A surface lined with threonine, serine, glycine and proline poses a chemical problem: its small side chains offer little to bury, and its polar groups must trade water for new partners when covered. The site considered here, on a small secreted protein from Sordariomyceta, combined such residues with tyrosines, amides and a glutamate across strands and loops. All structures and binding effects described below were computed, and none is an experimental observation.

Target sequence: MKTAILPALSVLAFFTGSSSAFWGQLRLDYSCPGEGCFTTLNIKDYNTGSTYTCGAVVPSFCTYEGRCPVYCQETSPGGYNWNAQFWQTSDGCDNMDFEGAFGGAGHGYCCGGAPCDIGA

Starting antibody Fv: VH: QVQLVQSGAEVKKPGASVKVSCKASGYTYTNDRIHWVRQAPGQGLEWMGYINLDNGNTKYHQNFKDRVTMTRDTSISTAYMELSRLRSDDTAVYYCARIDFDEDTLKLDTYWGQGTTVTVSS VL: DIVMSQSPSSLSASVGDRVTITCKSSQSLLYIKYGKNGLAWYQQKPGKSPKLLIYWASTRASGVPDRFSGSGSGTDFTLTISSLQPEDFATYYCQQYYSLLTFGQGTKLEIK

This is the structural model for those sequences.
């Protein structure tokens, strides 16, 4: 009676749409100008069609313990800009903490490589 | 070509609401955001927020977010701005505006409605 | 909000003068994707809607005379009118479109 109710809350919250403040695609664009390599994040919001470019990172430096802050800029003039954290985990997932953007979006992830769908 | 036509002047008492319309027509290359900007007599331009005509997504400036409601009617390509609990310092010309942007050429144009004078007086 | 600080608040000049209006933003307006600053200049005459003069800090809008030029980057921007004409009597606004929209306070240009 007591224990069976709560173990699924984290799964239910993910599947019940309470984490659907953001739903979109994450792309990673990699380039190596002569001094080194970096990645920009490109994000499409499926709800609005808006697109964002986030500041450069070196993904191998972006871990759970050392998350990489990024600034995400809407590509259309007069648009919405927001801050996030980005990191990769050893299970092959790309992670973002949206830091409350989009009216409360939190942590989202997608696995198996970008481009991939991410919900938060 | 691109044209924004606004509703006519309004006279209101304090505490009332006003709803201004902005009908959009003509061709555009990019998203259908309609911005609302007001200008009190002798004062500068003050951004109030926007609405996307296609999906209804809005952003409001914090100074207006608890009194402004922006809506649209896609069948007639019209945006609305409603301001409630009017005060005398809400007396202003209210403009709708549009930013037309071509991502390939980086050409940017802006289009403004003719303005709607709202007077709030007892 | 990105604060736009415009100066001077007013100025008087004669026909043929070179005038300069400055605008400072509280943060960088640089679009990473485009390598350009999200800043515009507008002209507004009494009773009229604002008219776009300059966008991307330095690009003249269609139909704007060559005497209008914009410059600057990062946080510091300038509108220059190289040879003032009688029809240039107006109020001028800078406006950022990098993150939502914010206007400067305006510069009223009076012709002596």
């Amino acid at each position: 009676m007591k224990t069976a109710i709560l173990p699924a809350l984290s799964v239910l919250a993910f599947f019940t749409g309470s984490s659907s403040a953001f739903w979109g695609q994450l792309r990673l664009d990699y380039s190596c100008p002569g001094e080194g390599c970096f990645t920009t994040l490109n994000i499409k919001d499926y709800n609005t069609g808006s697109t964002y470019t986030c500041g450069a990172v070196v993904p191998s430096f972006c871990t759970y313990e050392g998350r990489c802050p990024v600034y995400c800029q809407e590509t259309s003039p007069g648009g919405y800009n927001w801050n996030a954290q980005f990191w990769q985990t050893s299970d092959g997932c790309d992670n973002m903490d949206f830091e409350g953007a989009f009216g409360g979006a939190g942590h989202g992830y997608c696995c198996g490589g970008a481009p991939c769908d991410i919900g938060a | 070509q691109v044209q924004l036509v606004q509703s006519g002047a309004e006279v209101k008492k304090p505490g009332a609401s006003v709803k201004v319309s902005c009908k959009a027509s003509g061709y555009t290359y990019t998203n259908d955001r309609i911005h609302w900007v007001r200008q009190a007599p002798g004062q500068g331009l003050e951004w109030m927020g926007y609405i996307n005509l296609d999906n209804g997504n809005t952003k409001y400036h914090q100074n207006f977010k608890d009194r402004v409601t922006m809506t649209r009617d896609t069948s007639i390509s019209t945006a609305y701005m409603e301001l409630s609990r009017l005060r005398s310092d809400d007396t202003a010309v209210y403009y709708c505006a549009r930013i037309d942007f071509d991502e390939d050429t980086l050409k940017l144009d802006t289009y403004w409605g003719q303005g709607t004078t709202v007077t709030v007086s007892s | 909000d990105i604060v736009m600080s415009q100066s001077p608040s007013s100025l008087s000049a004669s026909v043929g003068d070179r005038v300069t209006i400055t605008c400072k933003s509280s943060q960088s307006l640089l679009y990473i994707k485009y390598g350009k600053n999200g800043l515009a200049w507008y002209q507004q005459k009494p009773g009229k809607s604002p008219k776009l003069l300059i966008y991307w800090a330095s690009t003249r809008a269609s139909g704007v005379p060559d005497r209008f030029s914009g410059s600057g980057s990062g946080t510091d921007f300038t509108l220059t009118i190289s040879s003032l004409q009688p029809e240039d009597f107006a109020t001028y606004y800078c406006q950022q479109y990098y993150s939502l929209l914010t206007f400067g306070q305006g510069t009223k240009l009076e012709i002596k």

HC and LC mark the antibody's heavy and light chains, and residues without either prefix belong to the target. Numbering is sequential along each chain. Each candidate was made from, and compared with, the current lead, initially the starting Fv.

## Candidate 1: LC 31

Editing Y to E at LC position 31, in CDR-L1, sent computed binding sharply down. The tyrosine had lain along the target from Q73 to G78, making only glancing contact, and the glutamate variant could not be placed reliably. The ring may have shaped CDR-L1, or a carboxylate may have been unwelcome near E74. The edit was discarded.

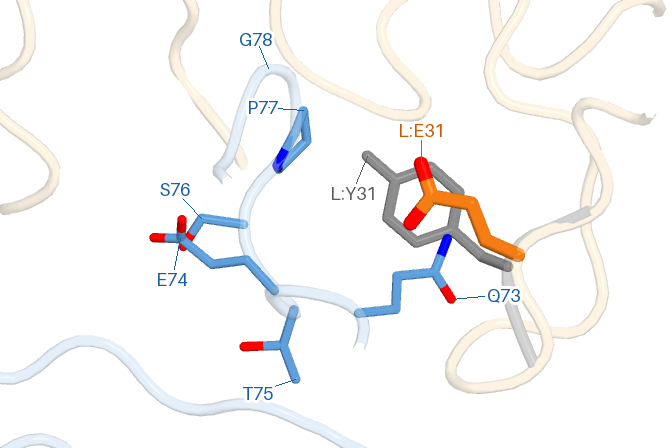
Y to E at LC position 31, overlaid on the earlier pose, with the old side chain gray, the new one orange and target residues Q73 to G78 blue. These views use one predicted model apiece and draw its polar contacts as dashes; the text goes by what most predictions agree on, which may be fewer bonds.

## Candidate 2: LC 35 and 99

G to Q at LC position 35 (CDR-L1), together with S to D at LC position 99 (CDR-L3), gave a better predicted binder. LC 35 had no persistent target contact in either form. LC S99 had rested against N81, and aspartate kept that contact while adding a hydrogen bond to the N81 backbone. A carboxylate is a good acceptor for a backbone NH, which offered a plausible explanation, although the edits were not separated. Both entered the current lead.

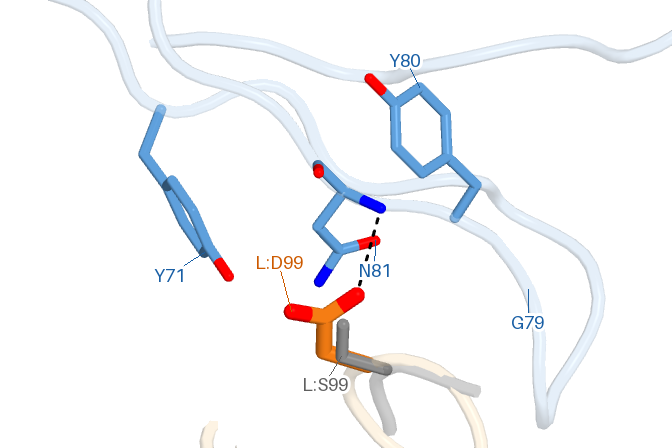
S to D at LC position 99, with target Y71, G79, Y80 and N81.

## Candidate 3: LC 34

A far poorer predicted binder resulted from Y to L at LC position 34, in CDR-L1. The tyrosine had hydrogen-bonded to the T75 backbone, whereas leucine, shorter and without a hydroxyl, made no lasting contact. LC L30 and LC I32 also lost their backbone hydrogen bonds to Q73, and LC I32 its packing there, while LC W56 came against P77. The tyrosine therefore appeared to anchor the surrounding loop, and it was retained.

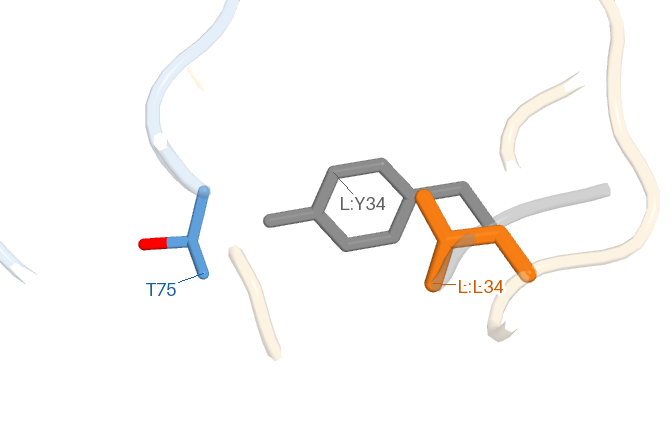
Y to L at LC position 34, with target T75.

## Candidate 4: HC 57 and LC 98

With N to V at HC position 57 (CDR-H2) and Y to H at LC position 98 (CDR-L3), computed binding went up. HC N57 had packed against T48, which valine merely grazed. LC H98 gave up the tyrosine's packing against Y71 and Q73 but preserved the side-chain hydrogen bond to Q73 and the backbone bond to N81. Elsewhere, HC R33 gained a hydrogen bond to S76. The interface may have settled into a better polar fit, but neither edit could be credited alone. Both were carried forward.

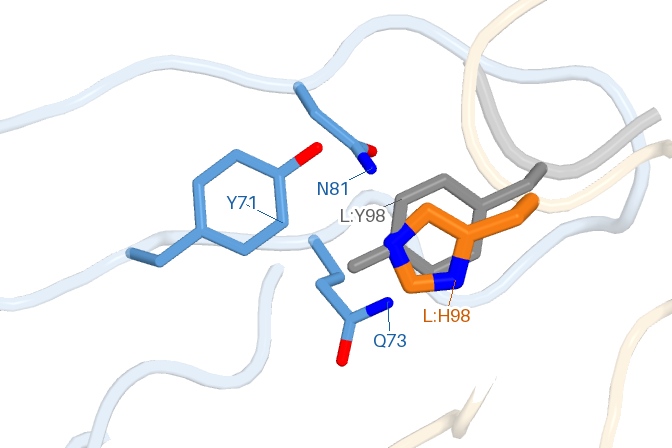
Y to H at LC position 98, with target Y71, Q73 and N81.

## Candidate 5: HC 103 and LC 97

Pairing E to S at HC position 103 (CDR-H3) with Y to R at LC position 97 (CDR-L3) produced a much poorer predicted binder. Neither residue at HC 103 engaged the target consistently. LC R97 kept the main-chain hydrogen bond with G78 but lost the ring's packing against P77, which LC W56 now touched. Aromatic faces pair well with proline, making this loss a likely contributor, though the paired edits left the cause open. Neither was kept.

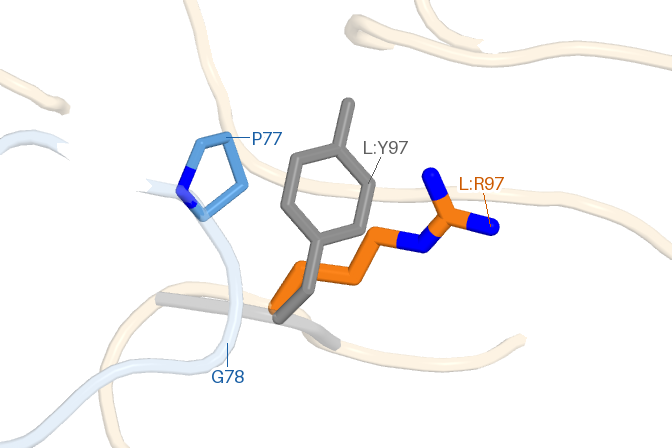
Y to R at LC position 97, with target P77 and G78 and the earlier binder overlaid on the new pose.

## Candidate 6: LC 97

When Y to R at LC position 97 was made alone, computed binding went down steeply. Again the G78 backbone bond survived and the packing against P77 disappeared. New contacts of LC W56 with P77 and LC L101 with G78 did not compensate. This edit was thus sufficient for a large loss, probably because a flexible, charged chain could not replace a ring against proline. The current lead stood.

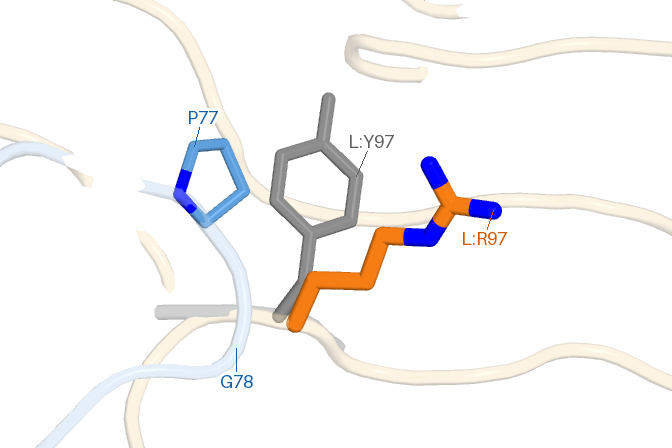
Y to R at LC position 97, with target P77 and G78.

## Candidate 7: LC 99

D to W at LC position 99 left computed binding essentially unchanged. Tryptophan gave up the aspartate's hydrogen bond to the N81 backbone and lay against Y80 as well as N81. LC H98 gained a hydrogen bond to Y71, while HC R33 lost its bond to S76. Added packing seemed roughly to offset lost polar contact, and the current lead kept aspartate.

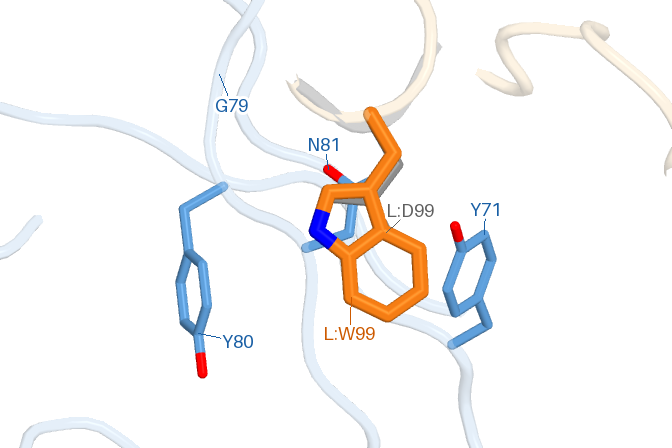
D to W at LC position 99, with target Y71, G79, Y80 and N81.

## Candidate 8: HC 59 and 108

K to Y at HC position 59 (CDR-H2) and L to F at HC position 108 (CDR-H3) together made a poorer predicted binder. HC Y59 maintained the lysine's contact with Y80 and also reached A4, and HC F108 met P77 as leucine had. However, the hydrogen bond from HC R33 to S76 was lost. Either bulkier residue might have shifted the fit, and both were dropped.

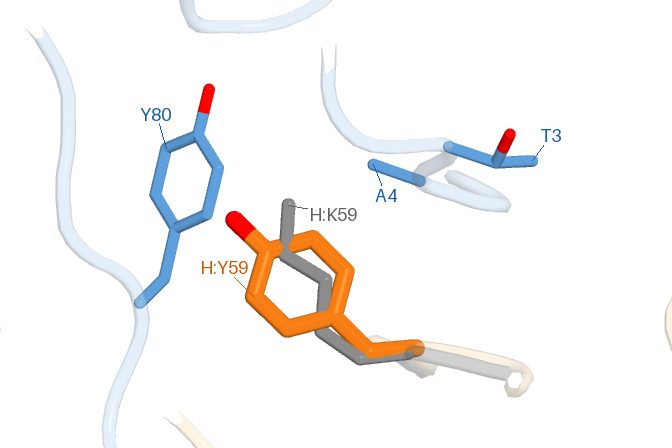
K to Y at HC position 59, with target T3, A4 and Y80 and the earlier binder overlaid on the new pose.

## Candidate 9: HC 101

After F to I at HC position 101, in CDR-H3, computed binding went down. Isoleucine still touched P77, but HC R33 lost its hydrogen bond to S76 and LC Y34 its packing against T75. Hydrophobicity alone seemed insufficient, with a flat ring perhaps seating the target loop better than a branched chain. Phenylalanine stayed.

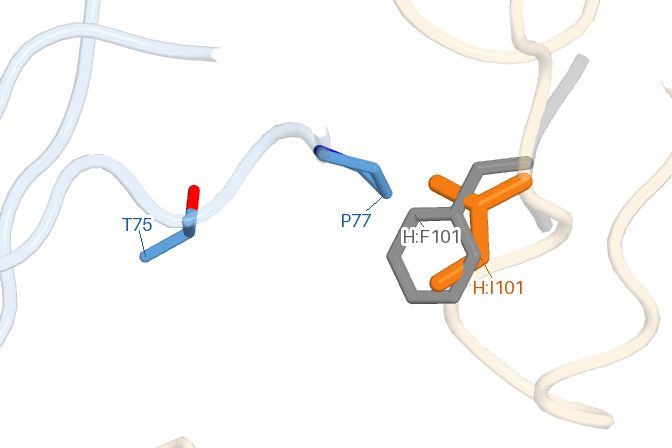
F to I at HC position 101, with target T75 and P77.

## Candidate 10: HC 59 and LC 32

The combination of K to W at HC position 59 and I to H at LC position 32 (CDR-L1) was a far poorer predicted binder. In the current lead, HC K59 lay against Y80 and the LC I32 backbone hydrogen-bonded to Q73. The variant yielded no trustworthy binding geometry, so contacts could not explain the loss or assign it to either edit. Both were rejected.

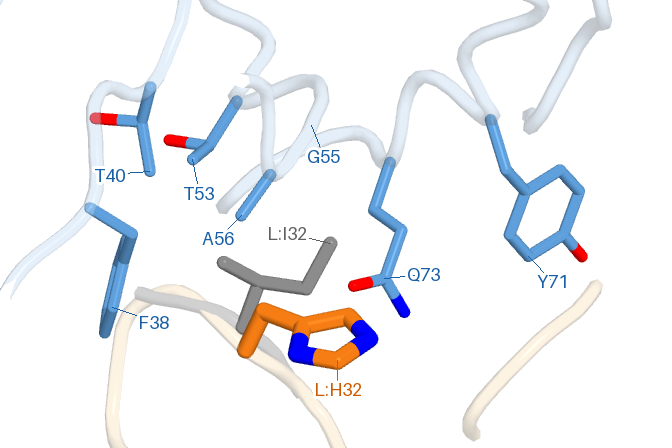
I to H at LC position 32, overlaid on the earlier pose, with target residues including T53, G55, Y71 and Q73.

## Candidate 11: LC 33 and 99

K to L at LC position 33 (CDR-L1), combined with D to Y at LC position 99, brought computed binding down. Leucine kept the lysine's contact with T75 but not with T53. LC Y99, like the earlier tryptophan, lay against Y80 and N81 without bonding to the N81 backbone. LC H98 gained a hydrogen bond to Y71, but those from HC R33 to S76 and from the LC L30 backbone to Q73 were lost, as was LC Y34 packing against T75. Since tryptophan had been tolerated at LC 99, a loosened CDR-L1 was a plausible but unproven cause. Neither edit was adopted.

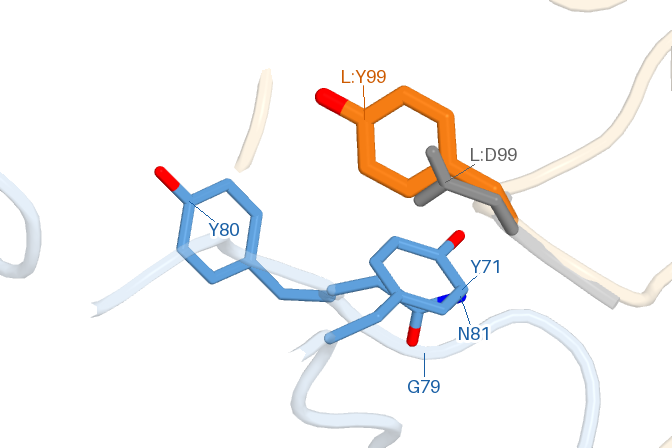
D to Y at LC position 99, with target Y71, G79, Y80 and N81.

## Candidate 12: LC 98

H to N at LC position 98 yielded a better predicted binder. Asparagine preserved the hydrogen bond to Q73 and the backbone bond to N81, and its side chain now bonded to N81 too. HC I99 also came against P77. A compact amide, able both to donate and to accept, apparently suited these target amides better than the imidazole did. This candidate became the current lead.

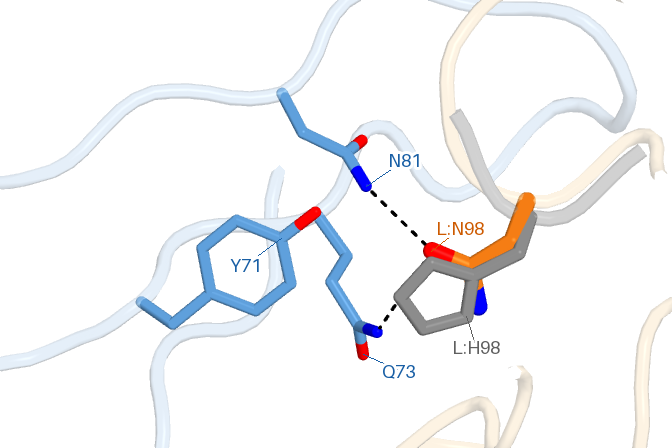
H to N at LC position 98, with target Y71, Q73 and N81.

## Candidate 13: HC 32

With D to N at HC position 32, in CDR-H1, computed binding stayed about level. Neither residue made sustained contact with the target, suggesting that this charge mattered little. The edit was not carried forward.

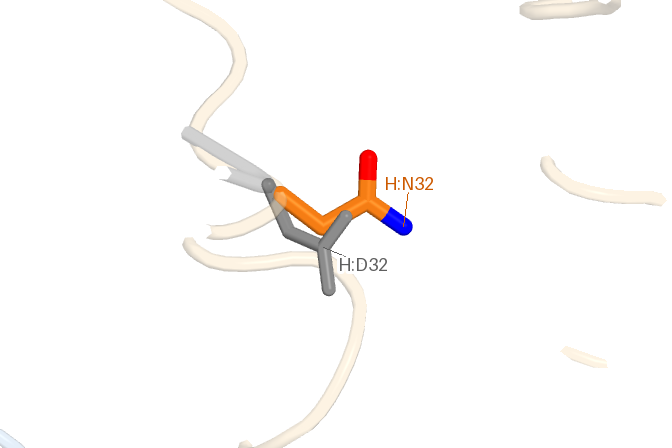
D to N at HC position 32, with no target residue near enough to be drawn.

## Candidate 14: HC 101

Editing F to K at HC position 101 gave a poorer predicted binder. Lysine still reached P77, but HC L108 no longer did, and HC R33 lost hydrogen bonds to S76 and the P77 backbone. As with isoleucine, the local contact persisted while its neighbours suffered, consistent with the ring positioning the target loop. The edit was set aside.

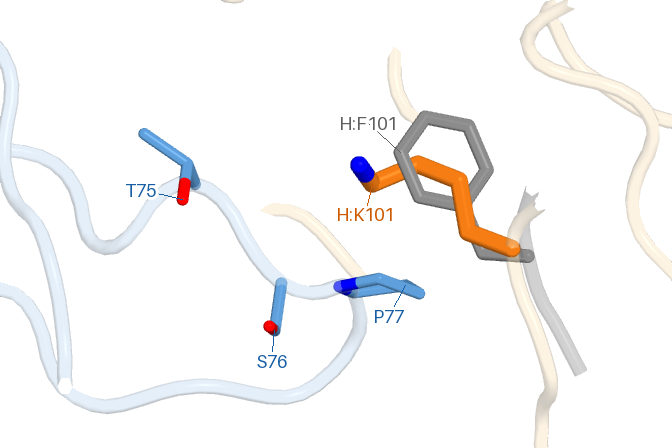
F to K at HC position 101, with target T75, S76 and P77.

## The resulting design and the site's preferences

Candidate 12 was the best overall, a far better predicted binder than the starting Fv, with a confidently modelled interface. It carried N to V at HC position 57, G to Q at LC position 35, Y to N (by way of H) at LC position 98, and S to D at LC position 99.

Final sequence: VH: QVQLVQSGAEVKKPGASVKVSCKASGYTYTNDRIHWVRQAPGQGLEWMGYINLDNGVTKYHQNFKDRVTMTRDTSISTAYMELSRLRSDDTAVYYCARIDFDEDTLKLDTYWGQGTTVTVSS VL: DIVMSQSPSSLSASVGDRVTITCKSSQSLLYIKYQKNGLAWYQQKPGKSPKLLIYWASTRASGVPDRFSGSGSGTDFTLTISSLQPEDFATYYCQQYNDLLTFGQGTKLEIK

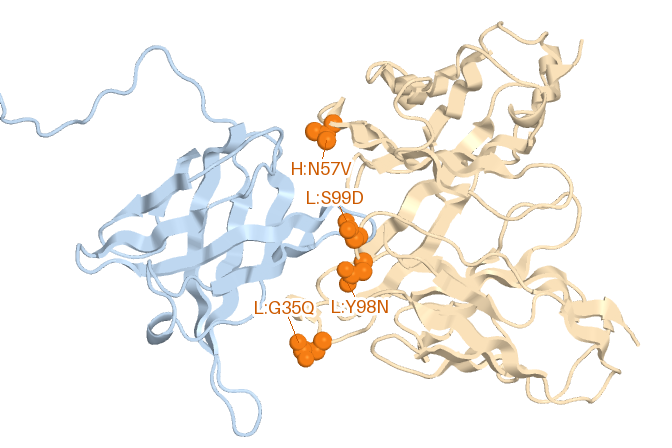
The whole final complex, with the target pale blue, the binder pale orange and side chains that differ from the start as orange spheres.

The predictions favored surrounding P77 with the rings of LC Y97 and HC F101, accompanied by aliphatic HC I99 and HC L108. Beside this cluster, HC R33 formed a salt bridge with E74 and hydrogen-bonded to S76 and the loop backbone, while CDR-L3 paired its main chain with G78 and G79. In CDR-L1, tyrosine was favored at LC 31 and at LC 34, where it bonded to the T75 backbone. Near Q73 and N81, a small amide did best at LC 98, whereas LC 99 accepted aspartate or tryptophan about equally.

The predictions argued against replacing the rings at LC 31, LC 34, LC 97 and HC 101 with the charged or aliphatic residues tried. More tentatively, because the evidence came from paired edits, they favored leaving LC I32, LC K33 and HC L108 in place and avoiding aromatic bulk at HC 59.